A binder aimed at this site on the chemotaxis protein CheA from Desulfovibrionaceae had to meet two kinds of chemistry on one largely helical surface. Nonpolar side chains, which favor burial, lay directly beside a run of glutamates, whose charges are costly to remove from water without a polar partner. A series of nanobody variants was ranked against this site, each design being compared with the current lead. Every gain, loss and tie described here is a computational estimate, as is every structure, and none was measured.

The target sequence was: MIPRDHVLEVFIEETMERLDSIEAGLLALEGNNTCDPKLVNSIFRDAHSVKAGANLLKLVNIEMLAHKLENVLEKIRQCELKTSEIVVTASLESVDKLREMIENVEKSEQISIRLHTAMLEMAVKRTLEEQGS

The starting nanobody was: QLQLQESGPGLVKPSETLSLTCTVSGGSISSSIGRWSWIRQPPGKGLEWIGHISIRGRPYYNPSLKNRVTISVDTSKNQFSLKLSSVTAADTAVYYCARWDLFLLGFDSRGQGTLVTVSS

The predicted pose of the binder on its target:
């Protein structure tokens, strides 16, 4: 009924709104309560929706980066990972990268996510090391 | 639970403008993610998508109707509307308002529909 071009446009518009919400939520969590369950659940659901929409539309790089971000948010939701400065920074950089890919969706499969994947993994590793002494 | 209800005149003269309003209850148009949509079903035919709008985005219209369709939102009344100009007998149909959801690739809420007849 609705053409694929328009379905893609709807995905772009909705994802930009979700990325804005994720960014605002991350800033609210910065350095404070790592287990505010309502806020963290909201941010997690938004990241999950970005991943699911990218999967639906076969946007592999967007899906992969959203998935990595979702995994970080899951660890925060489970109270396994604090919202340290480096976790928030890596997550915000990932949001910015997702925004770039969404704004250039036709070229998104040619945009590398290796730096941001590495940044998220390093931020998690360092934060867990500090938590465990 | 979200509920949608169409309202407007059931009879419209040829060449005039068909005007319908959808009242949304059980939720806020401004707080929902989704696209507020109009669809119609002419007698004995299948469903035809007319267009939809989001609160923050532009309206998007079926190309076959594009130059005759206006969809608008009134968040203060929790309503959205359809105007279809220069109607003919071919525009006689049951008109539905609905919310379109990306993940369903379809409508997750729909009104009961209202018959609009275009006749002299």
């Amino acid at each position: 009924m609705i053409p694929r071009d328009h379905v893609l446009e709807v995905f772009i518009e909705e994802t930009m709104e979700r990325l804005d919400s994720i960014e605002a939520g991350l800033l609210a969590l910065e350095g404070n309560n790592t287990c505010d369950p309502k806020l963290v659940n909201s941010i997690f659901r938004d990241a999950h929706s970005v991943k699911a929409g990218a999967n639906l539309l076969k946007l592999v790089n967007i899906e992969m980066l959203a998935h990595k971000l979702e995994n970080v948010l899951e660890k925060i939701r489970q109270c396994e990972l604090k919202t340290s400065e480096i976790v928030v920074t890596a997550s915000l950089e990932s949001v910015d990268k997702l925004r770039e890919m969404i704004e250039n969706v036709e070229k998104s499969e040619q945009i590398s996510i290796r730096l941001h994947t590495a940044m998220l993994e390093m931020a998690v590793k360092r934060t867990l090391e500090e938590q465990g002494s | 639970q979200l509920q949608l209800q169409e309202s407007g005149p059931g009879l419209v003269k040829p060449s005039e403008t068909l005007s319908l309003t959808c009242t949304v209850s059980g939720g806020s148009i401004s707080s929902s993610i989704g696209r507020w949509s109009w669809i119609r079903q002419p007698p004995g035919k299948g469903l035809e998508w007319i267009g939809h709008i989001s609160i923050r985005g532009r309206p998007y219209y079926n190309p076959s109707l594009k130059n005759r369709v206006t969809i608008s939102v009134d968040t203060s009344k929790n309503q959205f509307s359809l105007k279809l100009s220069s109607v003919t007998a071919a525009d006689t149909a049951v008109y539905y308002c609905a919310r379109w959801d990306l993940f369903l690739l379809g409508f997750d809420s729909r009104g009961q529909g209202t018959l609009v007849t275009v006749s002299s």

Residues are numbered sequentially along each chain, without an antibody numbering scheme.

The first design carried Arg58→Lys in the binder's CDR2, and in silico it looked like an upgrade. The starting nanobody could not be placed on the target with confidence, so no earlier contacts were available for comparison, and Lys58 formed no persistent interaction with CheA. Lysine retains the positive charge in a smaller group than that of arginine, but the contacts did not explain the gain. This design became the current lead.

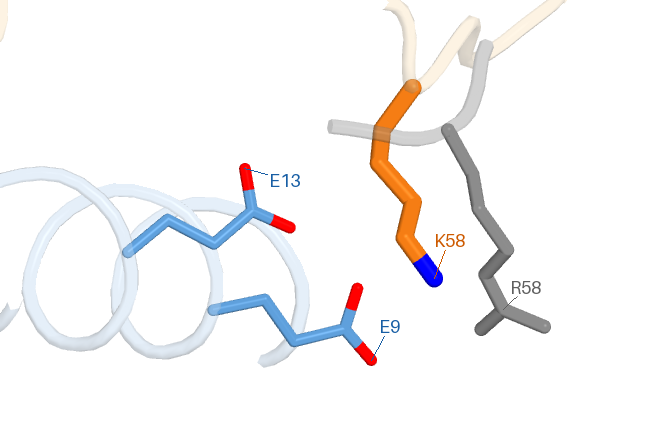
Arg58→Lys is shown with target Glu9 and Glu13, with the old side chain in gray, the new one in orange and the target's residues in blue. The close-ups each come from a single predicted structure, whose polar contacts are dashed; the text goes by what most predictions agree on, which may be fewer bonds.

Leu105→Ile, in CDR3, left the nanobody a far weaker predicted binder. Leu105 had rested against Val7 and Leu56 of the target, whereas the variant had no reliable binding mode. Because the two residues are isomers of similar hydrophobicity, shape was the likely cause: isoleucine branches next to the backbone and may have fitted this nonpolar patch poorly. Leucine was retained.

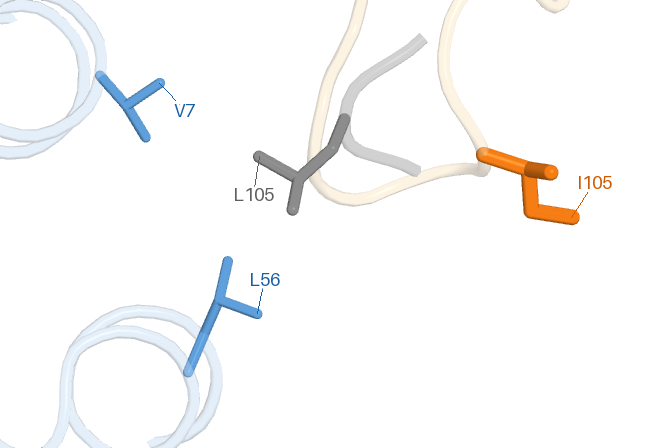
Leu105→Ile is overlaid on the lead's pose beside target Val7 and Leu56.

The modelled grip of the His52→Asn variant, altered in CDR2, loosened sharply. The binder's His52 had formed a hydrogen bond with the target's His6, and with asparagine the arrangement of the complex became uncertain. An amide can also donate and accept hydrogen bonds, but it plausibly lacked the reach or geometry of the imidazole ring. The lead kept its histidine.

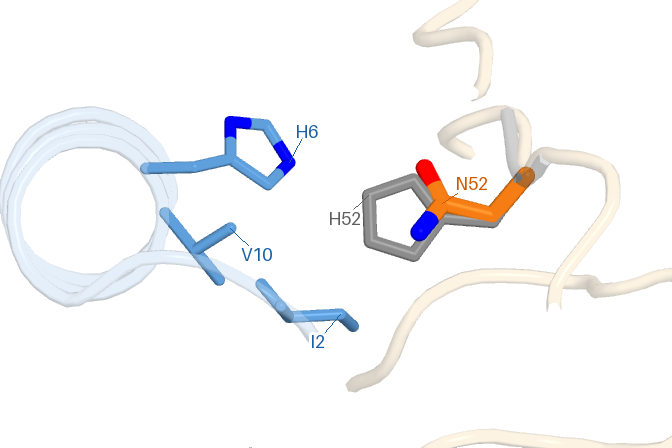
His52→Asn is superimposed on the lead's pose with target Ile2, His6 and Val10.

With Arg35→Lys in place in CDR1, the target was predicted to be engaged far worse than by the current lead. Arg35 had served both chemistries of the site, lying against target Val10 while forming a salt bridge with Glu13. The lysine variant could not be positioned reliably and was dropped. Positive charge alone therefore seemed insufficient, perhaps because an amine cannot reproduce the flat surface and hydrogen-bonding pattern of a guanidinium group.

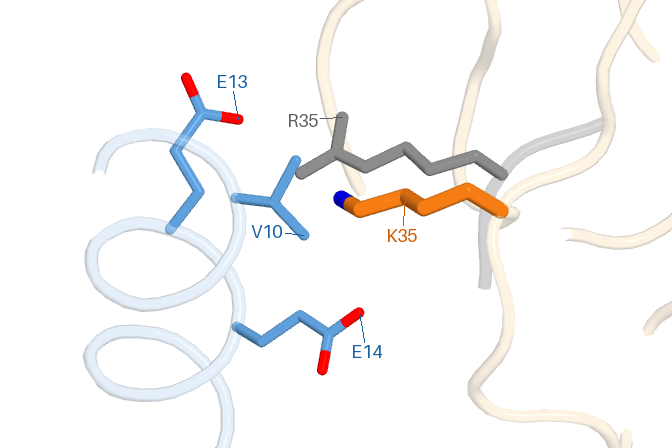
Arg35→Lys is shown with target Val10, Glu13 and Glu14.

Arg35→Gly was evaluated computationally and appeared to be a large downgrade. Glycine left no side chain to cover target Val10 or pair with Glu13, and no well-defined complex emerged. Added backbone flexibility may have compounded the loss. The lead was unchanged.

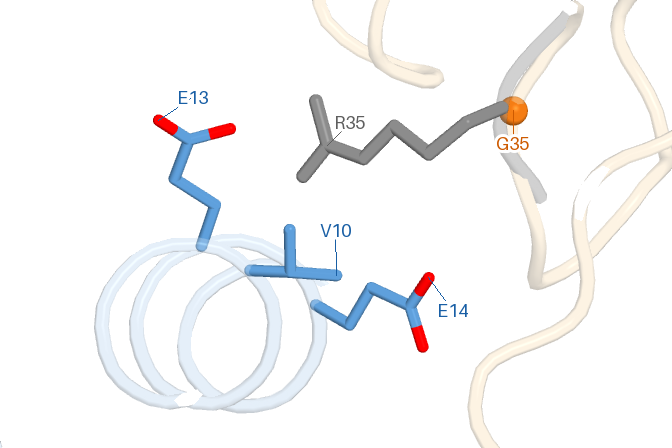
Arg35→Gly is laid over the lead's pose near target Val10, Glu13 and Glu14.

Leu102→Trp, in CDR3, made the nanobody a much weaker binder by prediction. Leu102 had been in nonpolar contact with Phe11 and Leu56 of the target, and the tryptophan variant lacked a dependable orientation. Although tryptophan offers more hydrophobic surface, its rigid double ring was probably too bulky for the space between these residues. The substitution was not carried forward.

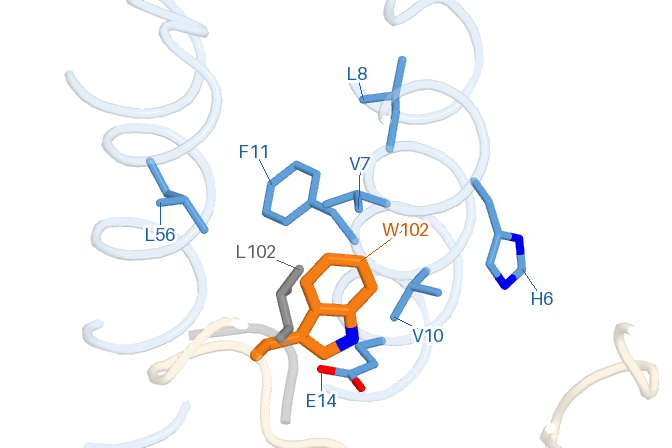
Leu102→Trp is overlaid on the lead's pose among target residues including Val7, Val10, Phe11, Glu14 and Leu56.

The computed hold of the Arg35→Ser variant on CheA slackened greatly. Arginine's contacts with target Val10 and Glu13 gave way to an uncertain placement of the whole nanobody. A hydroxyl can hydrogen bond to a carboxylate, but serine is uncharged and was presumably too short to span the gap. Arg35 stayed.

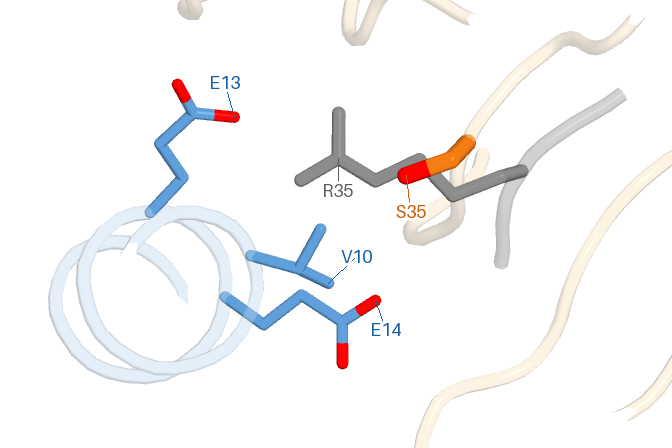
Arg35→Ser is drawn beside target Val10, Glu13 and Glu14.

With Arg35→Leu installed, modelled engagement of the target fell far below that of the current lead. Leucine might in principle have covered target Val10, but it could offer no salt bridge to Glu13, and no trustworthy complex was obtained. Together with the lysine result, this suggested that neither charge nor hydrophobicity sufficed without arginine's length and head group. The lead again kept arginine.

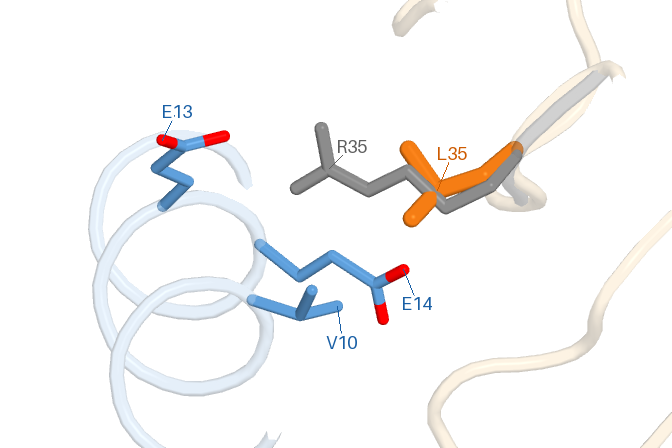
Arg35→Leu is superimposed on the lead's pose with target Val10, Glu13 and Glu14.

Assessed in silico, the CDR2 substitution Tyr60→Thr looked like a major step down. Tyr60 had lain against Pro3 and His6 near the target's amino terminus, whereas the threonine variant could not be located with confidence. Aromatic rings sit well against proline and histidine, and the short, branched threonine probably could not reach this surface. The design was set aside.

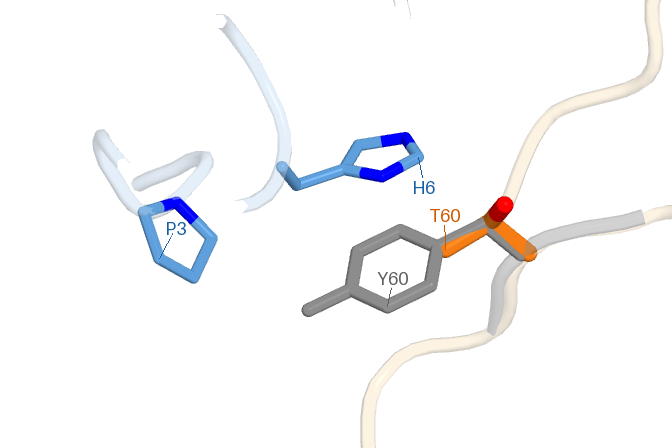
Tyr60→Thr is laid over the lead's pose beside target Pro3 and His6.

Tyr60→Gln left the nanobody about as good a predicted binder as the current lead. Gln60 gave up target Pro3, remained against His6, and both touched and hydrogen bonded to Glu9. Elsewhere, the binder's framework residue Trp49 came into contact with target Pro3 and His6, while the hydrogen bond from binder His52 to His6 disappeared. These changes seem to have balanced, implying that position 60 could do without a ring if its side chain was long enough to find other partners. With no clear advantage to glutamine, Tyr60 was retained.

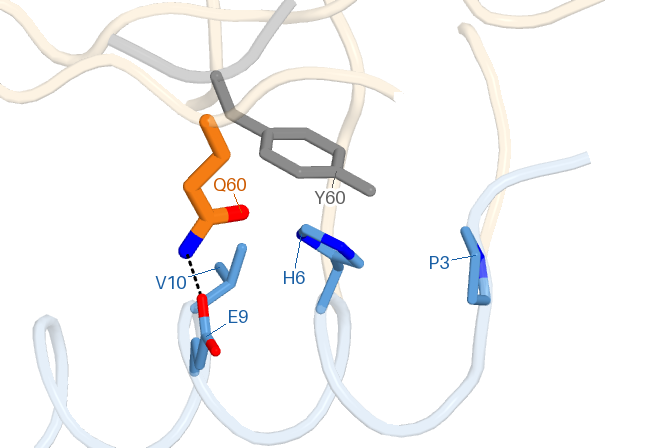
Tyr60→Gln is shown with target Pro3, His6, Glu9 and Val10.

The predicted grip of the Ile33→Trp variant, altered in CDR1, tightened. Ile33 had contacted Glu14 and Arg18 of the target, and Trp33 preserved these interactions while extending to Glu17. Charged side chains have nonpolar methylene stems, and the broad indole probably covered more of them than isoleucine could. This apparently outweighed the accompanying loss of contact between binder Tyr60 and target Pro3. Trp33 joined Lys58 in the current lead.

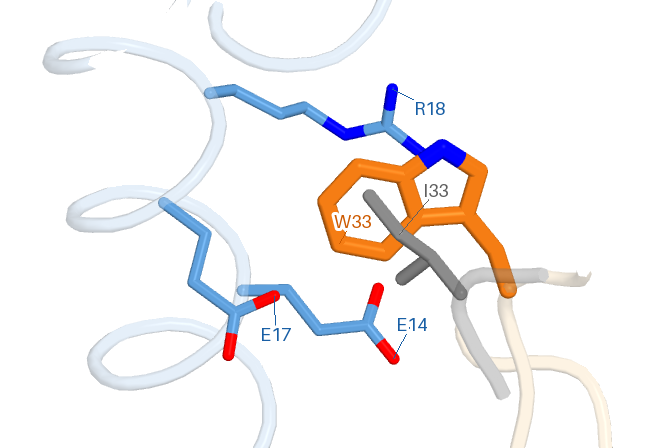
Ile33→Trp is drawn with target Glu14, Glu17 and Arg18.

With Phe103→Leu in place in CDR3, the target was computed to be engaged better than by the current lead. Phe103 had spread across target Ser49, Ala52 and Gly53, whereas Leu103 made steady contact only with Ala52. The contacts alone thus did not account for the improvement, although a smaller side chain may have let the loop settle more comfortably against this helix. The substitution was carried forward.

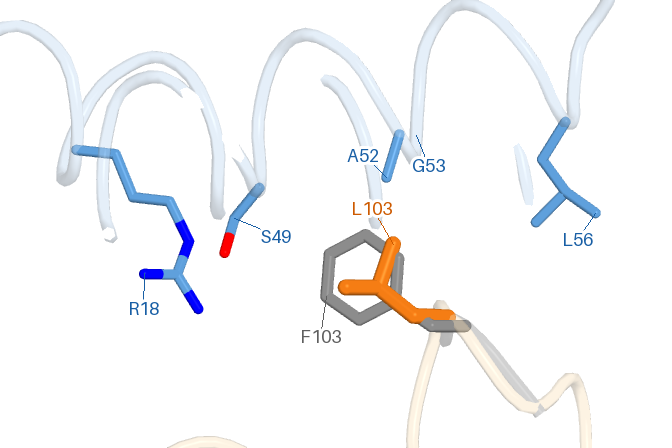
Phe103→Leu is shown with target Arg18, Ser49, Ala52, Gly53 and Leu56.

Arg35→Gly was then checked in silico in the lead containing Trp33 and Leu103, where it looked like a severe downgrade. Arg35 had still been touching target Val10 and pairing with Glu13, and without it the binding mode was once more undefined. The gains at other positions evidently could not compensate, and arginine was kept.

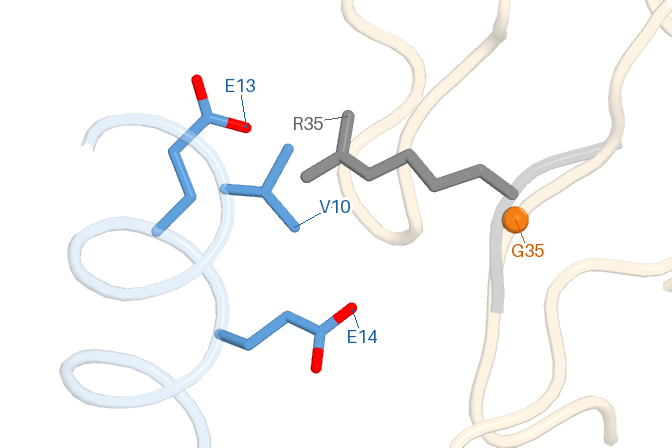
Arg35→Gly is overlaid on the updated lead's pose with target Val10, Glu13 and Glu14.

Ile55→Lys, in CDR2, left the nanobody a stronger predicted binder. Ile55 had made no lasting contact with the target, whereas Lys55 formed a salt bridge with its Glu17. The binder's Lys58 also became engaged, lying along target Glu13 and forming salt bridges with both Glu9 and Glu13. A further positive charge suited this acidic helix face and may have drawn the loop closer, so the benefit was probably not confined to the ion pair at position 55. This design became the lead.

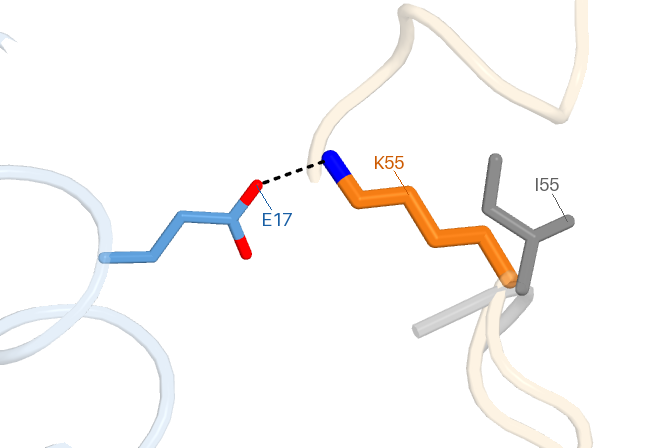
Ile55→Lys is drawn beside target Glu17.

The modelled grip of the Trp100→Gly variant, altered in CDR3, loosened drastically. Trp100 had covered the hydrophobic cluster of target Ile2, Val7 and Val10, and the glycine variant had no credible placement. Removing the indole probably left a cavity in the interface and may also have made the loop more mobile. Tryptophan was retained.

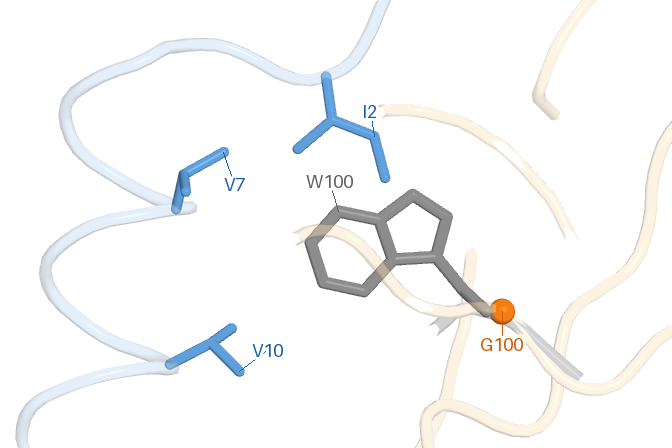
Trp100→Gly is superimposed on the lead's pose with target Ile2, Val7 and Val10.

The best design overall carried Ile33→Trp + Ile55→Lys + Arg58→Lys + Phe103→Leu. It ranked far above the starting nanobody, and its interface was predicted with confidence.

Its sequence was: QLQLQESGPGLVKPSETLSLTCTVSGGSISSSWGRWSWIRQPPGKGLEWIGHISKRGKPYYNPSLKNRVTISVDTSKNQFSLKLSSVTAADTAVYYCARWDLLLLGFDSRGQGTLVTVSS

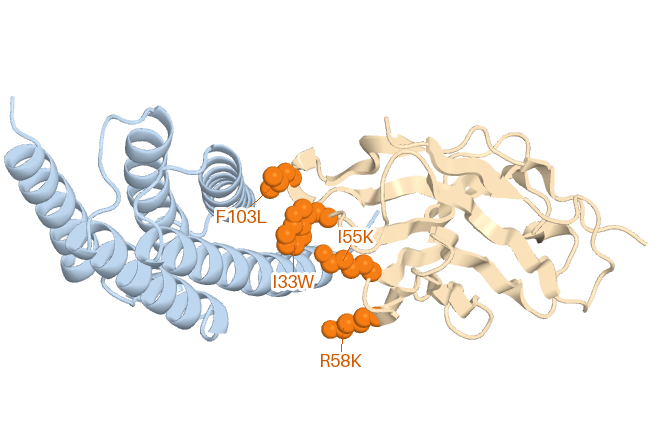
The whole final complex is shown with the target in pale blue, the binder in pale orange and the side chains that differ from the start as orange spheres.

Taken together, the predictions favored a binder that met the target's glutamates with long, positively charged side chains. In the best design, binder Arg35 paired with Glu13, Lys58 with Glu9 and Glu13, and Lys55 and the untested Arg56 with Glu17. Position 35 called for arginine over every replacement tried, whereas lysine was preferred at 58. A broad aromatic residue at 33 suited the surface formed by target Glu14, Glu17 and Arg18. Near target His6, the predictions favored histidine at binder position 52 and either tyrosine or glutamine at 60.

On the nonpolar side, they favored closely fitted hydrophobic residues in CDR3: Trp100 over target Ile2, Val7 and Val10, Leu102 against Val10, Phe11 and Glu14, Leu103 against Ser49 and Ala52, and Leu105 against Val7 and Leu56. Greater size was no general remedy, since leucine outranked the aromatic alternative at both 102 and 103. The changes to avoid, by these estimates, were removal of the side chain at 35 or 100, a short residue at 52 or 60, and the seemingly conservative exchanges Arg35→Lys and Leu105→Ile, which preserved chemical class while altering shape.